# Nanobody substitutions against a KTSC domain-containing protein

The target is a KTSC domain-containing protein from Thiopseudomonas alkaliphila.

Target sequence: MSAIKWRPVRGAHNVFETDRGYIVAKVNVAEKYVYTVTAPGAKESFAYLGSREEVVKVIEEHMKGEAE

Starting nanobody, numbered sequentially along the chain: QVQLVESGGGLVQAGGSLRLACIASGRISSKGSEAWFRQAPGKEREFVAAILFIIGITYYGESVKGRFTISRDNAKNTVYLQMNRLKPEDTAVYFCAATSRLSIVLRRPSYYQFWGQGTQVTVSS

This is the structural model for those sequences.
Amino acid sequence: MSAIKWRPVRGAHNVFETDRGYIVAKVNVAEKYVYTVTAPGAKESFAYLGSREEVVKVIEEHMKGEAE
Amino acid sequence: QVQLVESGGGLVQAGGSLRLACIASGRISSKGSEAWFRQAPGKEREFVAAILFIIGITYYGESVKGRFTISRDNAKNTVYLQMNRLKPEDTAVYFCAATSRLSIVLRRPSYYQFWGQGTQVTVSS
Repeated sequence: MSAIKWRPVRGAHNVFETDRGYIVAKVNVAEKYVYTVTAPGAKESFAYLGSREEVVKVIEEHMKGEAE
Repeated sequence: QVQLVESGGGLVQAGGSLRLACIASGRISSKGSEAWFRQAPGKEREFVAAILFIIGITYYGESVKGRFTISRDNAKNTVYLQMNRLKPEDTAVYFCAATSRLSIVLRRPSYYQFWGQGTQVTVSS
């Protein structure tokens, strides 16, 4: 199983699309960086996470169909 | 240690309104979140709404969007759920849940550290 790859969204510095179709935005909120995670095709984020490691874990869990 | 207590449940006719309150006894971090979940008999616990304290953004389950509103009164350490245009299918025990952690998966109960005991909402047809 290959690692999830991130690529920058064109014209954006802190927004990435993964090779699984998830959108990840790194934002500064109250002096902390937070990663927002949005599922493919979704209008809203389903998670706010404090590290890249948490983002990967959450995406992997989401892809496994936790009853979606 | 935080304890959550729900109030405002009861019996109401379809089309009516109720306002639930979740009162926290103790400090929840300003980086935290609070949510409402509900559970009807024989069904899995369902996400209803959440508010992220740090940015004030709110989220809703599809079945309640446009009818329910979550809000927070920071001074009273209280989160409200205003429920309008209630339907019989809204009948459930409503649980308040909260976390002081920054990290959250909104619809996942396991990300919430503190839970209330629940309040019954019954909507008659």

All structures and effects on binding here are computed predictions, not measurements.

## Ile104Ala/Leu106Tyr

In the binder's CDR3, Ile104 and Leu106 pack against target Tyr48 and Phe46 respectively and form backbone hydrogen bonds with them. The pair of substitutions seems to diminish predicted affinity sharply relative to the parent, the best design so far. No reliable binding mode emerges. Alanine may leave Tyr48 uncovered, but the two effects cannot be separated here.

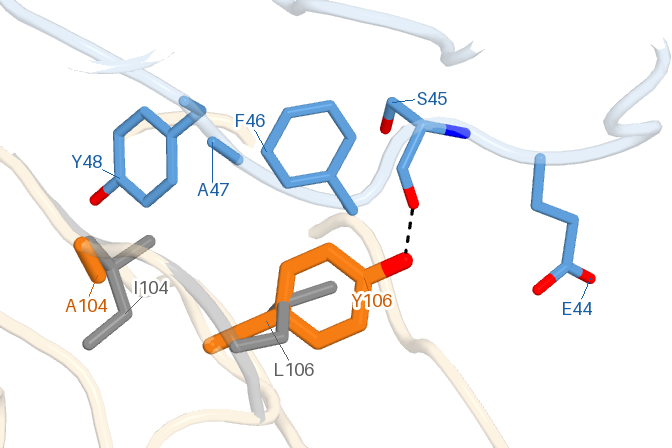
Ile104Ala/Leu106Tyr near target Phe46 and Tyr48, with old side chains gray, new ones orange and target residues blue. Throughout, dashed lines are the polar contacts of just the one model drawn; a bond that most other predictions lack is treated as absent in the text.

## Ile55Leu/Val105Phe

Binder Ile55 in CDR2 touches target Val29 and Tyr48, while Val105 in CDR3 rests on Val58 of the target helix. Against the parent, this variant is predicted to bind far worse. Its placement is uncertain, and the added bulk of phenylalanine is one possible cause.

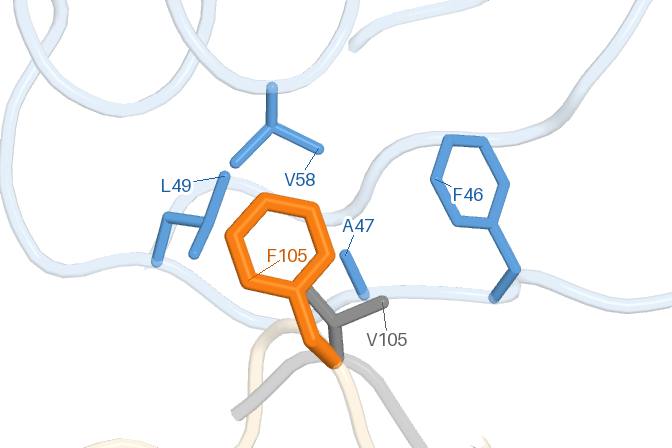
Val105Phe, overlaid on the parent's pose, near target Phe46, Leu49 and Val58.

## Ser103Ile

Binder Ser103 in CDR3 contacts target Leu49 and hydrogen-bonds to Glu54 and the Gly50 backbone. For target binding, Ser103Ile is expected to make the binder far inferior to the parent. The complex is poorly defined, probably because isoleucine puts a larger, nonpolar group where a hydroxyl served polar partners.

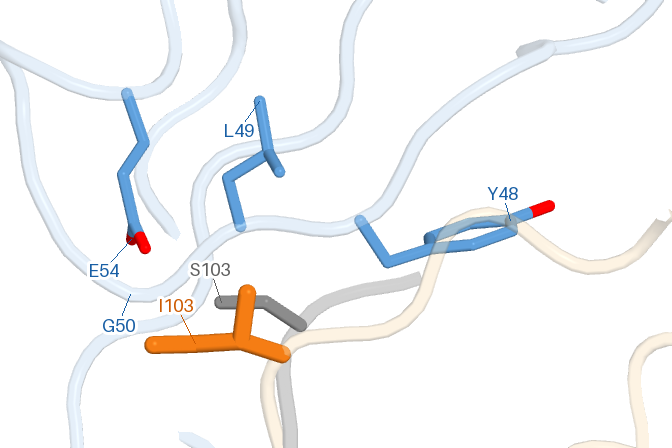
Ser103Ile near target Leu49, Gly50 and Glu54.

## Leu102His/Ser103Lys

Binder Leu102 lies against target Val34, next to Ser103 and its hydrogen bonds. Predicted binding deteriorates greatly after these substitutions, with no dependable pose. Lysine could in principle pair with target Glu54 but may be too long, and histidine may suit Val34 poorly. Either could be responsible.

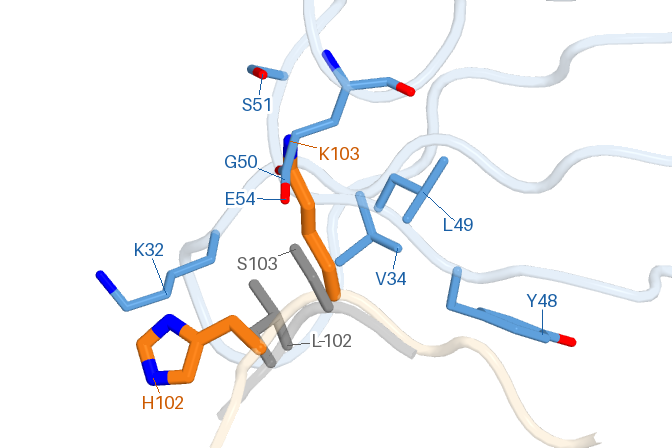
Leu102His/Ser103Lys, overlaid on the parent's pose, near target Val34, Gly50 and Glu54.

## Val105Phe

Binder Val105, the contact with target Val58, now changes alone. The modeled complex suggests much looser binding than the parent's, and the binder has no settled position. This substitution is therefore enough to explain the Ile55Leu/Val105Phe result. The space beside the helix probably cannot hold a ring.

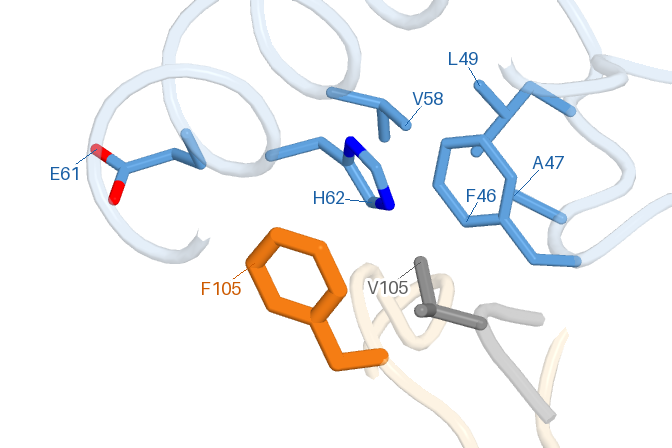
Val105Phe near target Phe46, Leu49, Val58 and His62.

## Leu52Ile/Leu106Tyr

Binder Leu52 in CDR2 touches target Tyr48, and Leu106 pairs with Phe46. The predicted effect is stronger binding, and this variant becomes the parent.

Ile52 keeps the Tyr48 contact. Tyr106 packs against target Ser45 and Phe46 and hydrogen-bonds to the Ser45 backbone, while the backbone bond to Phe46 and binder Lys31's contact with target Lys32 drop out. The ring's wider coverage may help, though neither substitution is tested alone. Since tyrosine fits here, Ile104Ala is the likelier problem in the first variant.

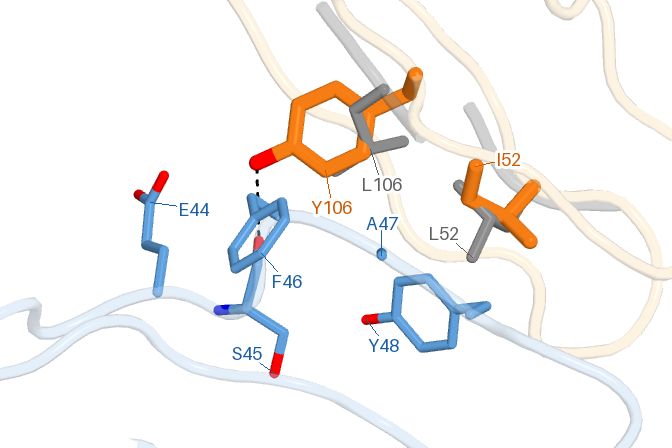
Leu52Ile/Leu106Tyr near target Ser45, Phe46 and Tyr48.

## Val105Phe

Binder Val105, which faces target Val58, is replaced with Ile52 and Tyr106 now present. The substitution seems to cut predicted affinity steeply, again without a credible pose. The changed neighbors apparently make no extra room for phenylalanine.

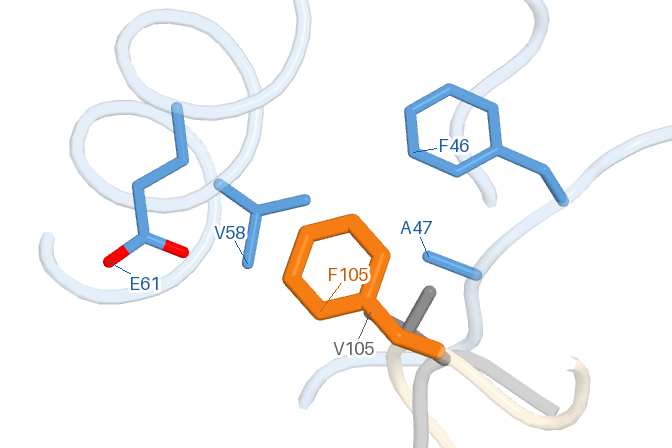
Val105Phe, overlaid on the parent's pose, near target Phe46, Val58 and Glu61.

## Tyr59His

Binder Tyr59 in CDR2 packs against target Glu44 and Tyr48 and hydrogen-bonds to Tyr48. Compared with the parent, Tyr59His is predicted to bind better, and it is carried forward.

His59 keeps these contacts and adds a hydrogen bond to Glu44. Binder Ile54 and Ile55 also reach target Val34, and Ile57 reaches Tyr48. The smaller ring, with its two nitrogens, plausibly serves both polar partners while letting CDR2 settle closer.

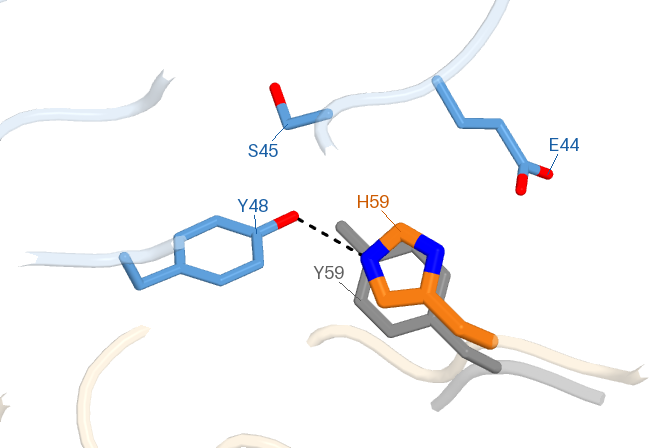
Tyr59His near target Glu44 and Tyr48.

## His59Trp/Ile104Met

Binder His59 bridges target Glu44 and Tyr48, and Ile104 also lies against Tyr48. In predicted binding, the double substitution leaves the binder far below the parent. No trustworthy arrangement is found. Tryptophan may crowd the histidine's site, or flexible methionine may pack less well.

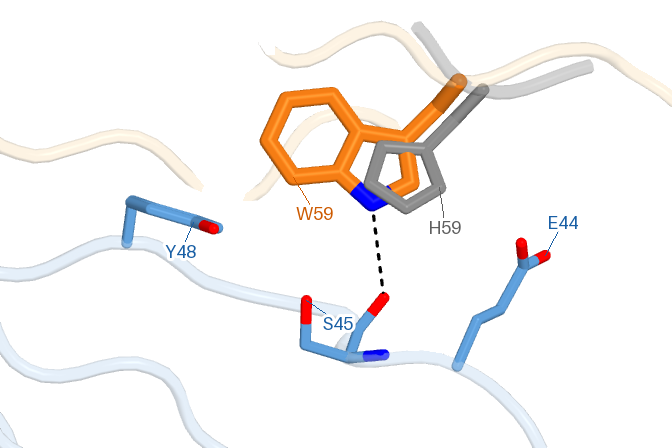
His59Trp near target Glu44 and Tyr48.

## Ile104Leu

Binder Ile104 meets target Tyr48 through both side chain and backbone. Predicted binding remains comparable after Ile104Leu, so the parent stays.

Leu104 keeps the backbone bond but loses the packing. Binder Ser103 gives up target Leu49 and Gly50, while Leu102 packs against the former and forms a backbone bond with the latter. Binder Tyr106 gains a backbone bond to Phe46. These shifts appear to cancel out.

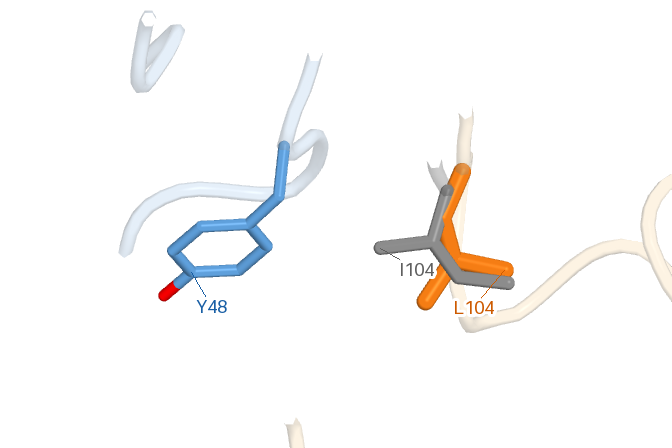
Ile104Leu beside target Tyr48.

## Tyr106Arg

Binder Tyr106 covers target Ser45, Phe46 and Tyr48 and bonds to the Ser45 backbone. The model suggests that Tyr106Arg greatly loosens binding, leaving the pose unresolved. A flexible, charged side chain is probably a poor match for this largely aromatic patch.

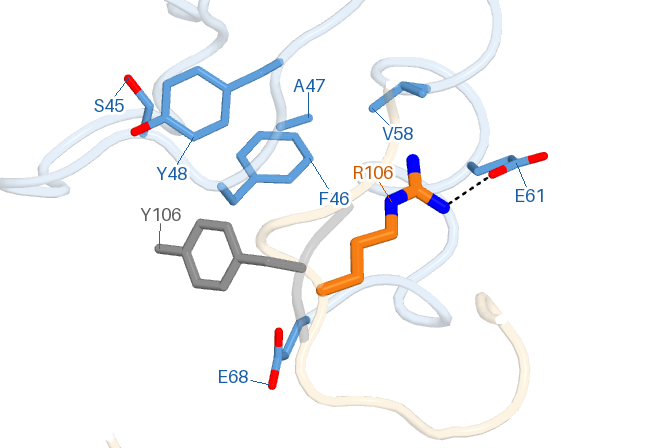
Tyr106Arg near target Ser45, Phe46, Tyr48 and Glu61.

## Ile55Leu

Binder Ile55 now packs against target Val34 and Tyr48. Binding is expected to become neither stronger nor weaker, and the parent is kept. Leu55 retains only the Tyr48 contact, suggesting that touching Val34 from here matters little.

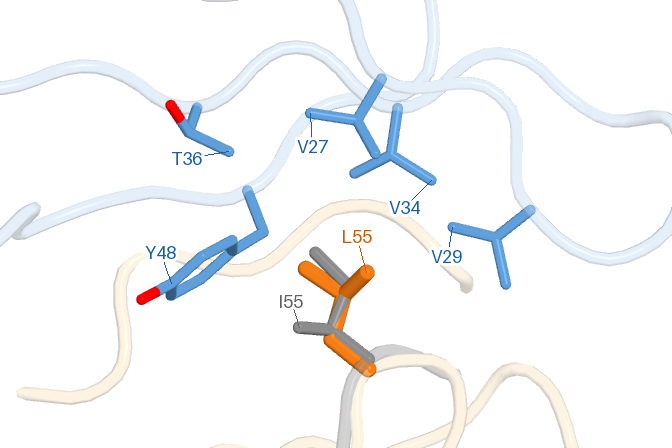
Ile55Leu near target Val29, Val34 and Tyr48.

## Lys31Tyr

In the current parent, binder Lys31 in CDR1 lies against target Lys32, a like charge. Lys31Tyr seems to leave predicted affinity intact and is not adopted. Tyr31 still touches Lys32 and adds a hydrogen bond to the target's Ala30 backbone. The contacts do not explain why the added bond and the lost charge bring no gain.

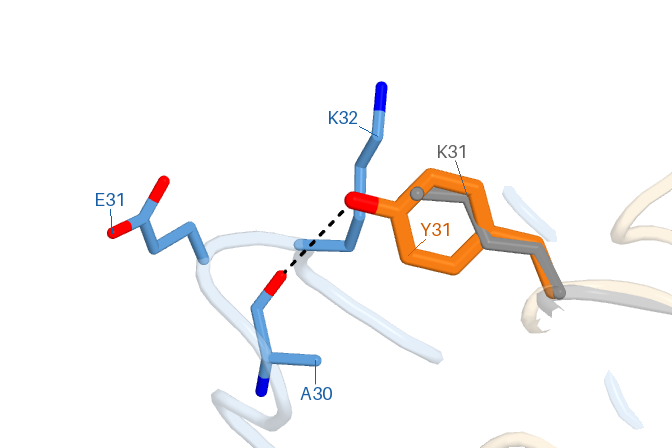
Lys31Tyr near target Ala30 and Lys32.

## Tyr106Phe/Tyr111Asp

Binder Tyr106 bonds to the target's Ser45 backbone and packs along the adjoining strand, whereas Tyr111 in CDR3 only grazes Val58 and Glu61. The variant is predicted to be equivalent to the parent, which stays. Phe106 keeps all the packing without the hydrogen bond, and Asp111 makes no lasting contact. The ring at 106 therefore probably matters more than its hydroxyl.

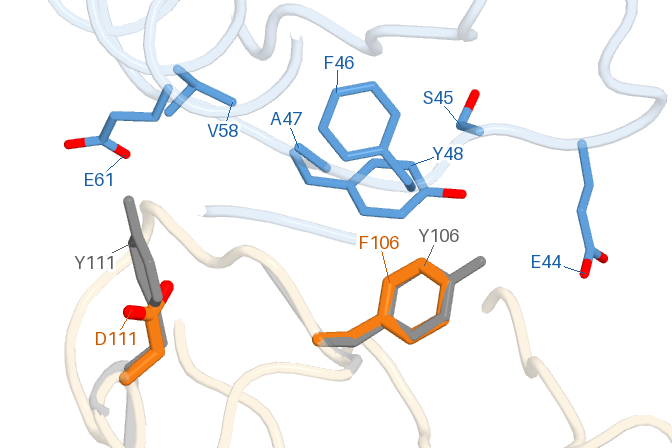
Tyr106Phe/Tyr111Asp near target Ser45, Phe46, Tyr48, Val58 and Glu61.

## His59Tyr/Ile104Leu

Binder His59 hydrogen-bonds to target Glu44 and Tyr48, and Ile104 packs against Tyr48. Together, the substitutions are expected to make the binder far inferior to the parent.

Tyr59 lacks the Glu44 bond, and Leu104 keeps only its backbone bond. Binder Ile55 loses target Val34, and Ile57 loses Tyr48. Because Ile104Leu alone is neutral, the loss of histidine is the likely main cause, although the two may compound each other around Tyr48.

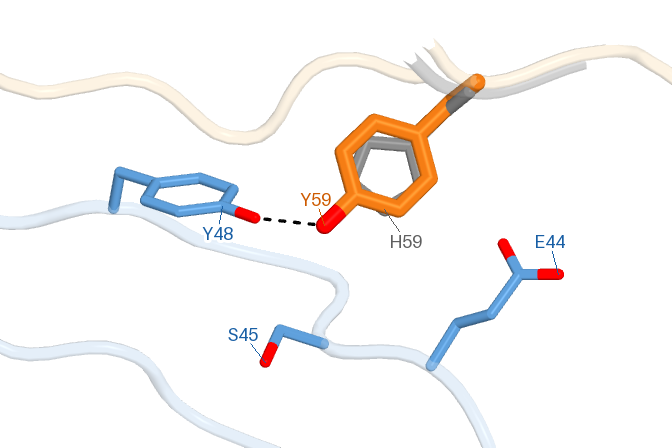
His59Tyr near target Glu44 and Tyr48.

## Ile55Leu/Arg108Pro

Binder Ile55 contacts target Val34 and Tyr48, and Arg108 in CDR3 forms a salt bridge with Glu66. Predicted binding stays about level after both changes, and neither is kept. Leu55 again touches only Tyr48, and Pro108 has no persistent partner. The salt bridge, near the target's presumably mobile C-terminus, appears dispensable.

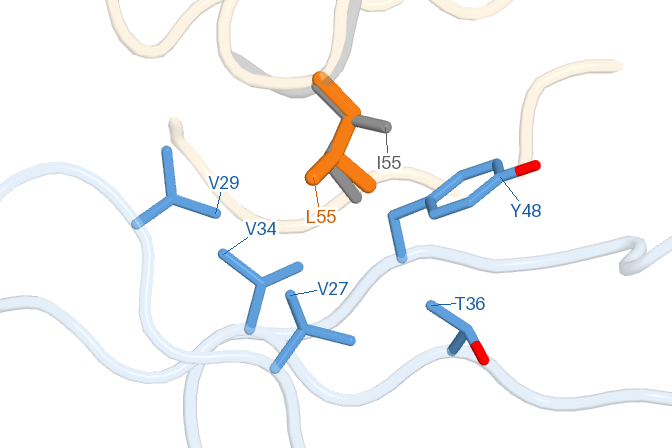
Ile55Leu near target Val29, Val34 and Tyr48.

## What the predictions favor

The best design carries Leu52Ile/Tyr59His/Leu106Tyr. It is predicted to bind far better than the starting nanobody, with a confidently modeled interface.

Final sequence: QVQLVESGGGLVQAGGSLRLACIASGRISSKGSEAWFRQAPGKEREFVAAIIFIIGITHYGESVKGRFTISRDNAKNTVYLQMNRLKPEDTAVYFCAATSRLSIVYRRPSYYQFWGQGTQVTVSS

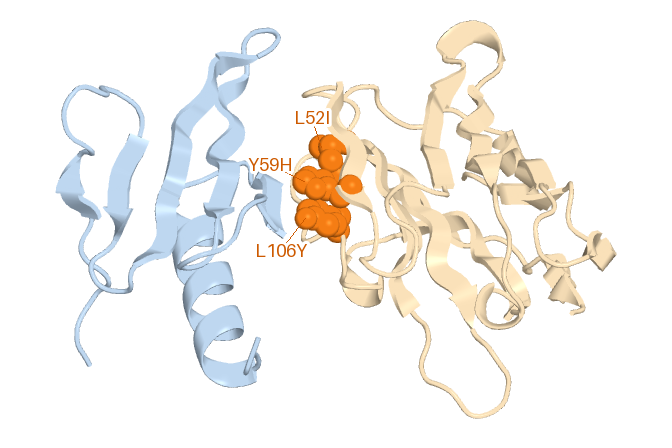
The final complex, with the target pale blue, the binder pale orange and the side chains that differ from the start as orange spheres.

The predictions favor a binder that surrounds target Tyr48 with aliphatic side chains, here at 52, 55, 57 and 104, and pairs its CDR3 backbone with that strand. Histidine is preferred at binder position 59, where it bonds to both Glu44 and Tyr48. Position 106 suits tyrosine or phenylalanine over target Ser45 and Phe46. Small residues fit the remaining key sites: serine at 103 for target Gly50 and Glu54, and valine at 105 against Val58.

Binder positions 31, 108 and 111 appear more forgiving, and leucine is tolerated at 55 and, with His59 present, at 104. The predictions argue against isoleucine at 103, phenylalanine at 105, arginine at 106 and a return to tyrosine at 59. Ile104Ala, Ile104Met, His59Trp, Leu102His and Ser103Lys are also suspect, though each appears only as part of a pair.